# Reshaping a nanobody for a Helicobacter protein

Our target is a YhcH/YjgK/YiaL family protein from Helicobacter.

Here is its sequence: MALVGHLTQFQRFFKQQKQLDRAYQYLTECLSSGVVRNRILALEDKKEVRYELGDGIVAIEQTYPLKSQEEGFFESHKKFVDFQLCVQGNEYIFVGYKKEFEILQEYDESKDLIVYKNPLHSQQLTALHRFFFLSGVLGIFFPDDVHAGGIDSLESKLTPPKKSVLKVPLELLNTI

And here is the starting nanobody, numbered sequentially along the chain: EVQLVESGGGLVQAGGSLRLSCVASGITDSNPVLAWYRQPPGNERDWVATIGSEKTFYADSVKGRFTVSRDNAKNTLYLQMNSLEPEDTATYYCWDVLRQIWGQGTLVTVSS

Computed backbone of the complex, before any changes:
């Protein structure tokens, strides 16, 4: 089940996940005045930069243009859990339960990726949740959480996000 | 570098047929996930169809009239459009789902 909230709301979660102390420190640095925040804010359009944090955790600092919900890219992962932090700008991220999705591409081990049909292309009701991300909002997406980020507003154009996505090995997490 | 080039658009009478092609260059995947979208004049792009690794999906508005196929030897995606209606008038785009790359589009005009 996906977890979404402000980073400050996750303090208890990270205290129960001591192997994630470096990840929590890094996410805090993303929101604090300093080198990490400044380099994320300096990202050029459509760029990403990868950093190893230890224990197999990779931080992917990125920015990208937003797209319509009709163009949503719905994905999940098997080996890694996504910790997605918005540092600046905005996006909508759709989240749903993988058993409610049709698969477009079966699991690709080299990319740790399953790709799903956009459920918004049909009239069928789907329990699809839409979360608004702005500075300080963290989303944690587990293997059962199909998600599509980079979604613009229907009413007005949002400012593209500058963000960090941590790829956290599933085996590092205590079962919740 | 991946590039997508659409062709086969044109003017056709309602009830007619057209076949669109999308030639993909620089793709090394054996079964790329590709899609067709269309943009009616003055409107946003609408999803038409997607060819996945094992299944093909169609928008309700085109189901039964449009067929997607591919020729991997030519790296070409096809859209066979039958029983065309004036509402099918649009610029048709090819889309690489994984790489999120658009083609340049090909215009289809369906006259009454």

Every structure we discuss, and every rise or fall in affinity, is a computed estimate rather than a measurement.

## The CDR loops and their target neighbors

We begin with T50F/F57H/Q100Y, and predicted affinity is far lower than for the start. In the starting binder, T50 rests on the target's L104, F57 lies across its E102, L104 and K117, and Q100 hydrogen bonds to its K67. The mutant cannot be placed reliably on the target, so we cannot say which substitution costs most. The start remains the running best.

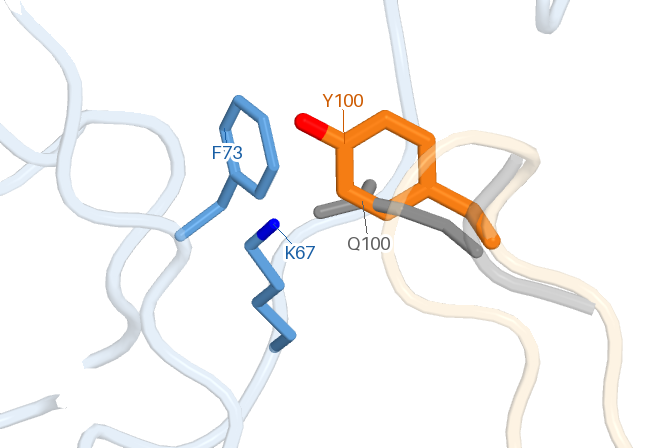
Q100Y is overlaid on the earlier pose near target K67 and F73, with the old side chain gray, the new one orange and target residues blue. Throughout, dashed lines are the polar contacts of just the one model drawn; the text counts only contacts that most of the models share.

With V33I/L98Q, predicted affinity is lower. Binder I33 touches the target's L104 and Q105, just as valine does. Position 98 leaves target Q105 for F73, K111 and L113, and hydrogen bonds to K111. A polar amide may sit poorly beside those hydrophobic neighbors, although the larger residue at 33 could also matter.

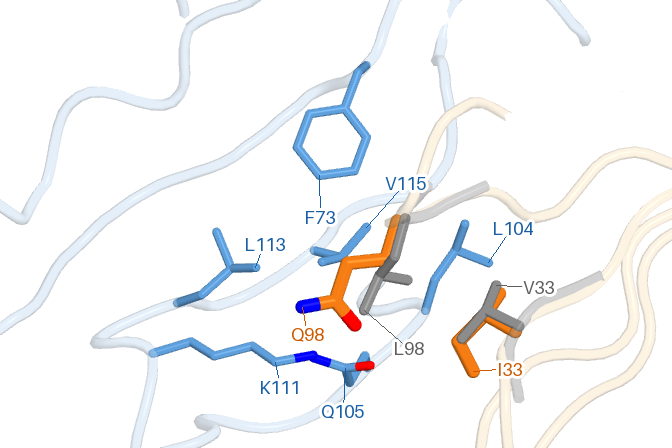
L98Q and V33I appear with target F73, L104, Q105, K111 and L113.

Next comes V33Y/S53Y, whose predicted affinity is much lower. In the running best, V33 sits against target L104 and Q105, while S53 hydrogen bonds to the L104 backbone. Aromatic rings might crowd such a close approach, but there is no dependable pose in which to check.

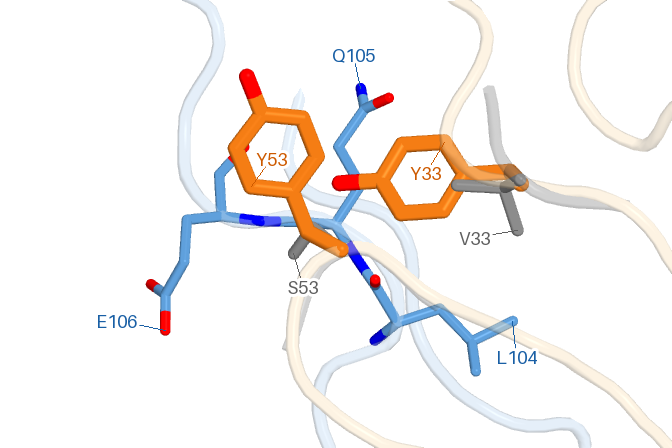
V33Y and S53Y are superimposed on the earlier pose beside target L104, Q105 and E106.

G52L/L98I also gives far lower predicted affinity. Binder G52 only grazes target L104, and binder L98 leans on target Q105. Replacing glycine adds bulk and restricts the backbone, which could disturb CDR2, though the mutant's placement is too uncertain to tell.

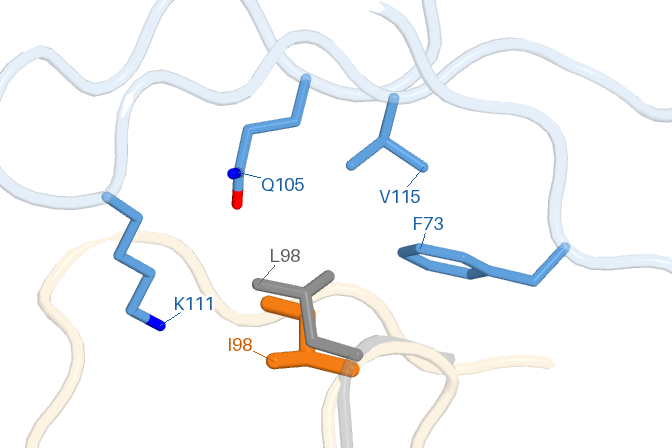
L98I is laid onto the earlier pose among target F73, Q105, K111 and V115.

What about S53Y/F57W? Predicted affinity is sharply lower. These substitutions enlarge both the serine that bonds to the target's L104 backbone and the ring that covers its E102, L104 and K117. No trustworthy complex emerges, so crowding is only a guess.

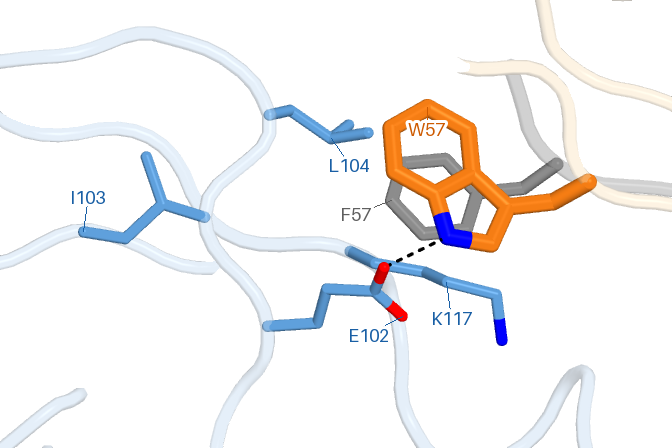
Here is F57W with target E102, I103, L104 and K117.

In CDR3, V97M/Q100Y leaves predicted affinity far lower. The running best sets V97 against target F73 and hydrogen bonds Q100 to target K67. We cannot locate the new side chains with confidence, so contacts do not explain the drop.

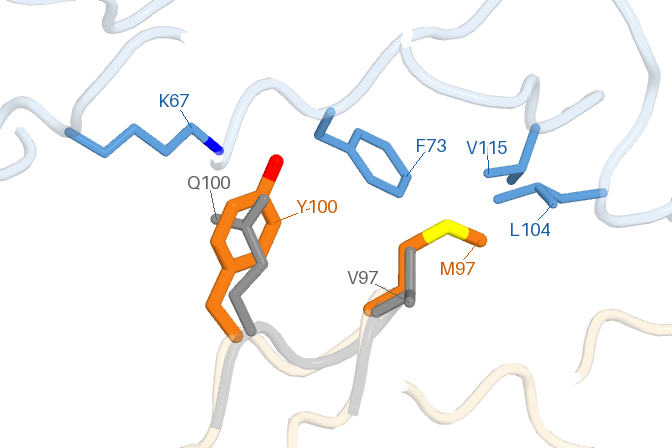
Q100Y and V97M are shown on the earlier pose with target K67, F73, L104 and V115.

## CDR2 and the target loop around L104

Now take S53N/F57D/Q100S, for which predicted affinity is higher. Binder position 53 trades its bonds to target L104 for packing and a backbone hydrogen bond at Q105. D57 keeps only the contact with target K117, where a negative charge plausibly suits the lysine, and S100 preserves the hydrogen bond to target K67.

The whole pose also shifts. Binder D29 gains a salt bridge to target K111, Y37 settles against target E71, and V33 moves from target L104 to V115. Meanwhile, binder W47 leaves target K117, and K55 loses its salt bridge to target E102. We cannot credit any one substitution, and all three go forward in the new running best.

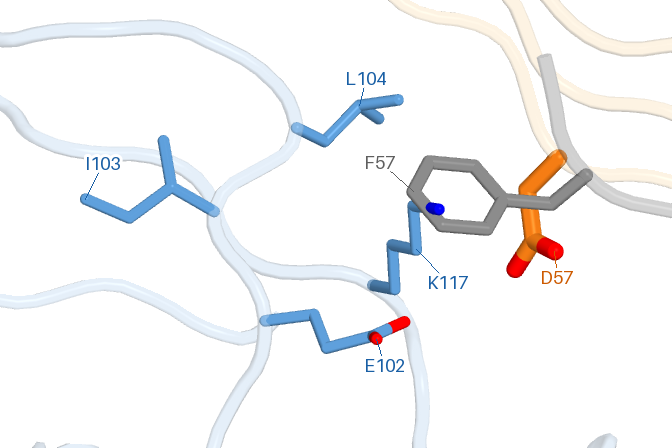
F57D is drawn beside target E102, I103, L104 and K117.

Against this new background, S30Y/N53L/V97I has much lower predicted affinity. Beforehand, binder S30 has no stable partner, N53 engages target Q105, and V97 touches target F73. Leucine removes a polar group beside the target loop, which may matter, but the mutant's binding mode is unresolved.

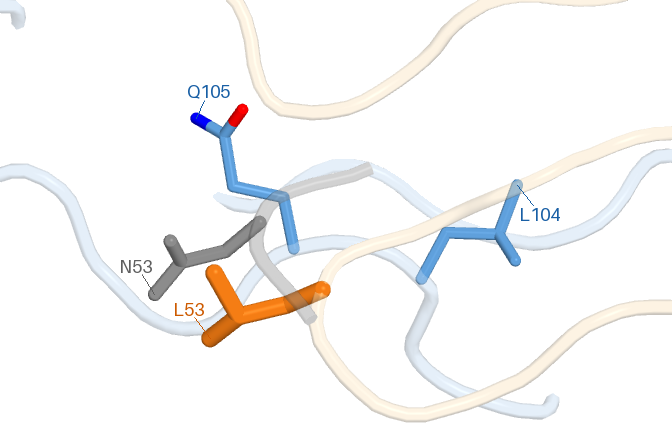
N53L appears next to target L104 and Q105.

For T50M/K55Y, predicted affinity is again far lower. Both original residues contact target L104, and in this running best K55 also forms a salt bridge with target E106. Tyrosine cannot supply that charge, and methionine needs more room than threonine. Without a reliable pose, either explanation stays tentative.

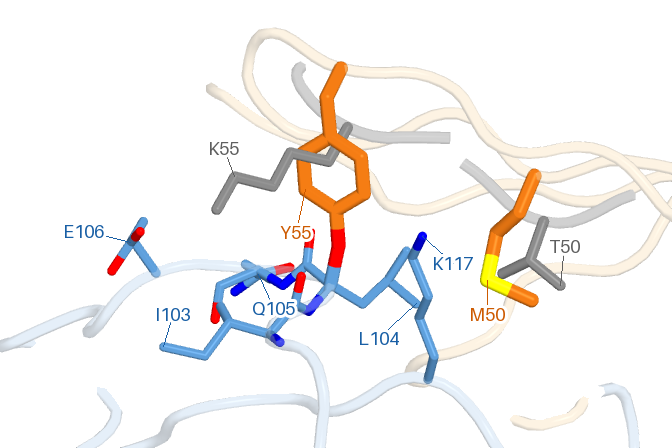
K55Y and T50M are shown with target I103, L104, Q105, E106 and K117.

V33P/E54A takes predicted affinity higher. Binder E54 has no lasting contact, whereas A54 nestles against target I103, L104 and E106 and pairs its backbone with that of L104. Position 33 moves from target V115 to Q105. Nearby, binder N53 gains hydrogen bonds to the target backbone at L104 and E106, while K55 gives up its E106 salt bridge and touches target E102.

A reasonable inference is that a small, uncharged residue lets CDR2 approach this acidic loop more closely, though proline may contribute by stiffening CDR1. Both substitutions join the running best.

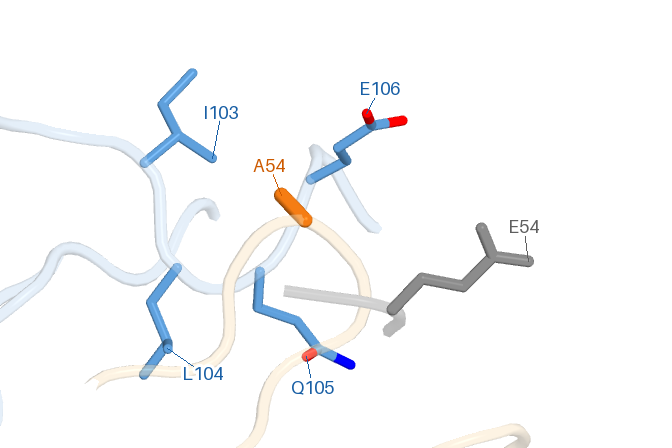
E54A is seen with target I103, L104, Q105 and E106, with the old binder laid onto the new pose.

## CDR3 and the patch around F73

With N53E/L98F, predicted affinity comes out far lower. Binder L98 by now rests on target F73, and phenylalanine extends that contact to L113 and V115. E53 keeps the backbone bonds with target L104 and Q105 but loses the bond to the E106 backbone. Binder A54 also stops packing against target I103 and L104, and K55 against L104. An added negative charge may loosen CDR2 from the acidic loop, and the broader contact at 98 does not rescue the mutant.

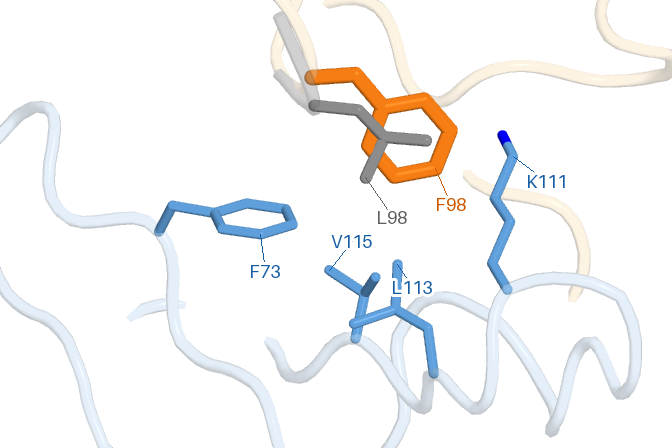
L98F sits among target F73, K111, L113 and V115.

Turning to V97L/S100A, we find higher predicted affinity. Binder L97 contacts target F73 as valine does, while A100 gives up the hydrogen bond to target K67. Leucine may fit the ring better, but the contacts alone do not explain the gain. The K67 bond appears dispensable here, and we carry both substitutions forward.

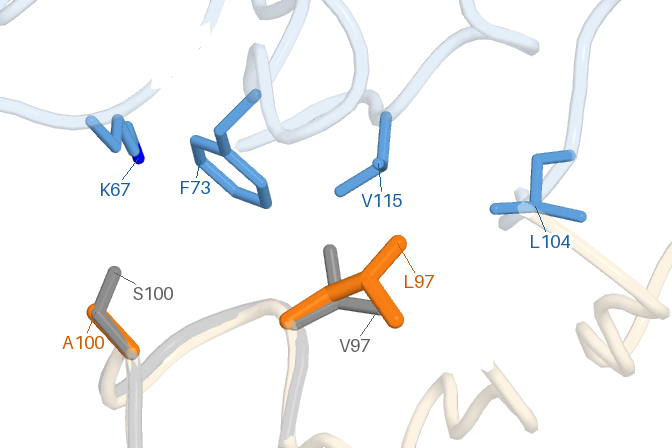
V97L and S100A are drawn with target K67, F73, L104 and V115.

## Between the Q105 loop and the F73 patch

P33V/N53S/A54E restores three starting residues, and predicted affinity is much lower. Binder V33 touches target V115 as well as Q105, and D29 gains packing against target K111. However, S53 retains only packing against Q105, and E54 merely brushes target L104 and E106, so their hydrogen bonds to the loop disappear. The salt bridges from binder K55 to target E102 and from binder D57 to target K117, both present in the running best, go too. This suggests that CDR2's backbone pairing and charge pairing support each other.

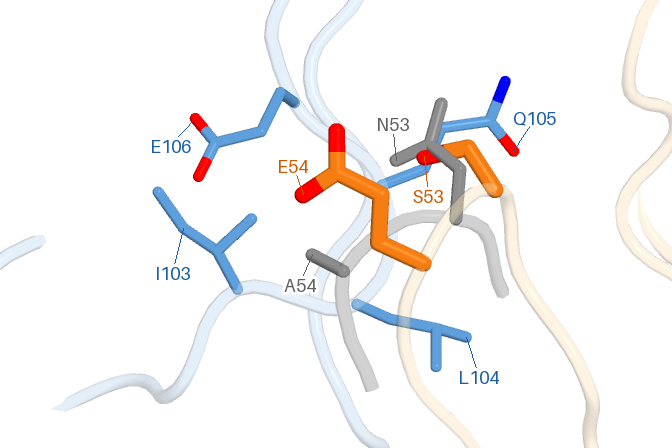
N53S and A54E appear alongside target I103, L104, Q105 and E106.

Predicted affinity for P33F/L98F is far lower as well. In the running best, P33 meets target Q105 and L98 meets target F73. The two rings may be too bulky together, but the model finds no convincing arrangement for us to inspect.

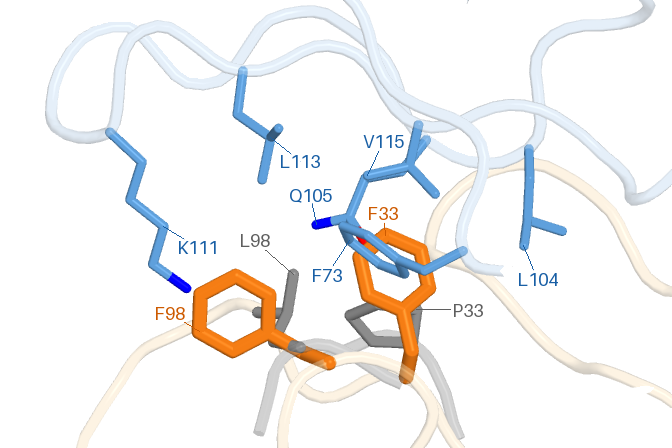
L98F and P33F are shown with target F73, Q105, K111, L113 and V115.

L97P/L98F/R99H gives lower predicted affinity. Binder P97 still touches target F73, F98 reaches beyond F73 to K111 and L113, and position 99 has no consistent contact either way. Binder D29 also ends up near target D108, an acid beside an acid. That repulsion, or proline's constraint on CDR3, could outweigh the extra packing.

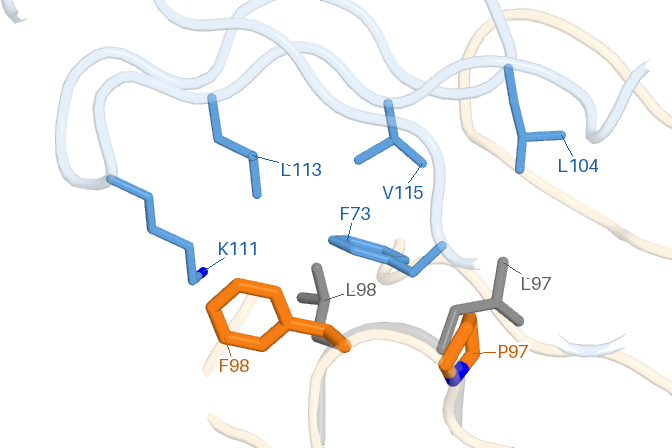
Here are L98F and L97P near target F73, K111, L113 and V115.

And T50W/N53Q? Its predicted affinity is far lower. Tryptophan replaces a compact threonine lying against target L104, while glutamine lengthens the asparagine that fits along target L104, Q105 and E106. Either could upset the close fit, but the new contacts cannot be assigned reliably.

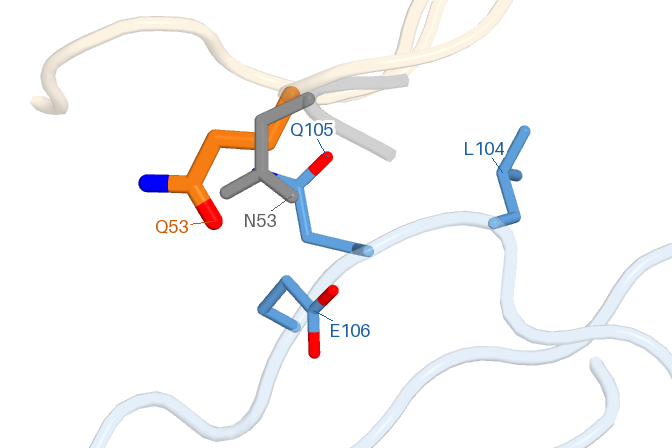
N53Q is overlaid on the earlier pose beside target L104, Q105 and E106.

For G52A/N53Q/L98Y, predicted affinity is lower. Binder A52 rests on target L104, which glycine only skims, and Y98 adds target K111 and L113 to its F73 contact. Q53 keeps hydrogen bonds to target Q105 and E106, but loses its packing there and its backbone pairing with L104. Perhaps the longer amide fits the loop less well, although this mutant does not isolate it.

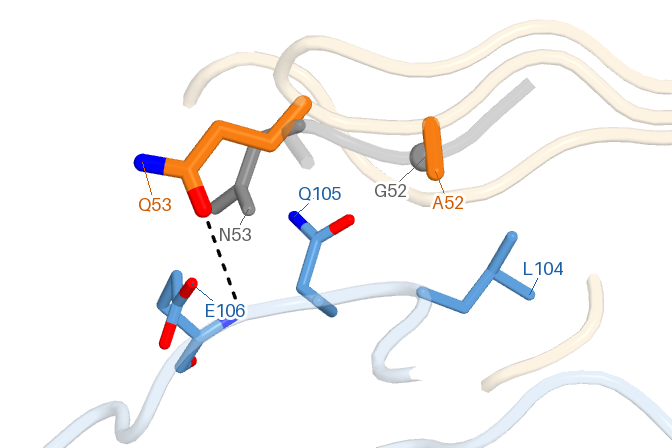
N53Q and G52A are drawn with target L104, Q105 and E106.

N53K/K55V lowers predicted affinity too. Binder K53 touches target Q105 without asparagine's hydrogen bonds, and V55 keeps target L104 but loses E102 and its salt bridge. Binder A54 loses its contact with target I103 and its backbone bond to L104, and the bridge from binder D57 to target K117 breaks. Simply offering the acidic loop a lysine does not seem enough; where the charge sits probably matters.

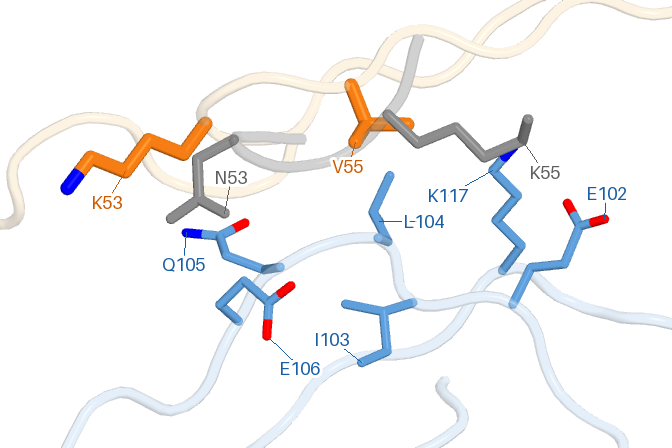
K55V and N53K appear with target E102, I103, L104, Q105, E106 and K117.

## The whole interface

The best design overall carries V33P/S53N/E54A/F57D/V97L/Q100A. Its predicted affinity is far higher than that of the start, and its interface is modelled with confidence.

Here is its sequence: EVQLVESGGGLVQAGGSLRLSCVASGITDSNPPLAWYRQPPGNERDWVATIGNAKTDYADSVKGRFTVSRDNAKNTLYLQMNSLEPEDTATYYCWDLLRAIWGQGTLVTVSS

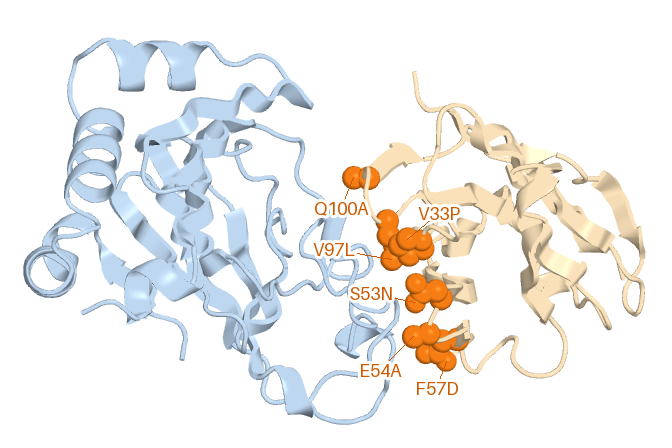
The final complex shows the target in pale blue and the binder in pale orange, with side chains that differ from the start as orange spheres.

So what does this target want? The predictions favor a CDR2 that lies closely along the target loop from E102 to E106. That calls for a short polar amide at binder position 53 and a small, neutral residue at 54, both pairing with the backbone of target L104, while compact T50 rests against that leucine. Complementary charges surround this contact: binder K55 with target E102, D57 with target K117, and D29 with target K111. In CDR1, P33 and N31 meet target Q105.

The predictions also favor leucines at binder positions 97 and 98 against target F73, while position 100 can do without a hydrogen bond. The framework contributes Y37 and W102 at target E71 and W47 at target H121, although no mutant tests them.

As for what to avoid, mutants with bulky residues at binder positions 33, 50 or 52, acids at 53 or 54, or aromatic rings at 98 all have lower predicted affinity, as do those that remove the lysine at 55. Each of those substitutions comes with others, so we read them as trends. Above all, the predictions favor preserving CDR2's backbone pairing and salt bridges over adding contact with larger side chains.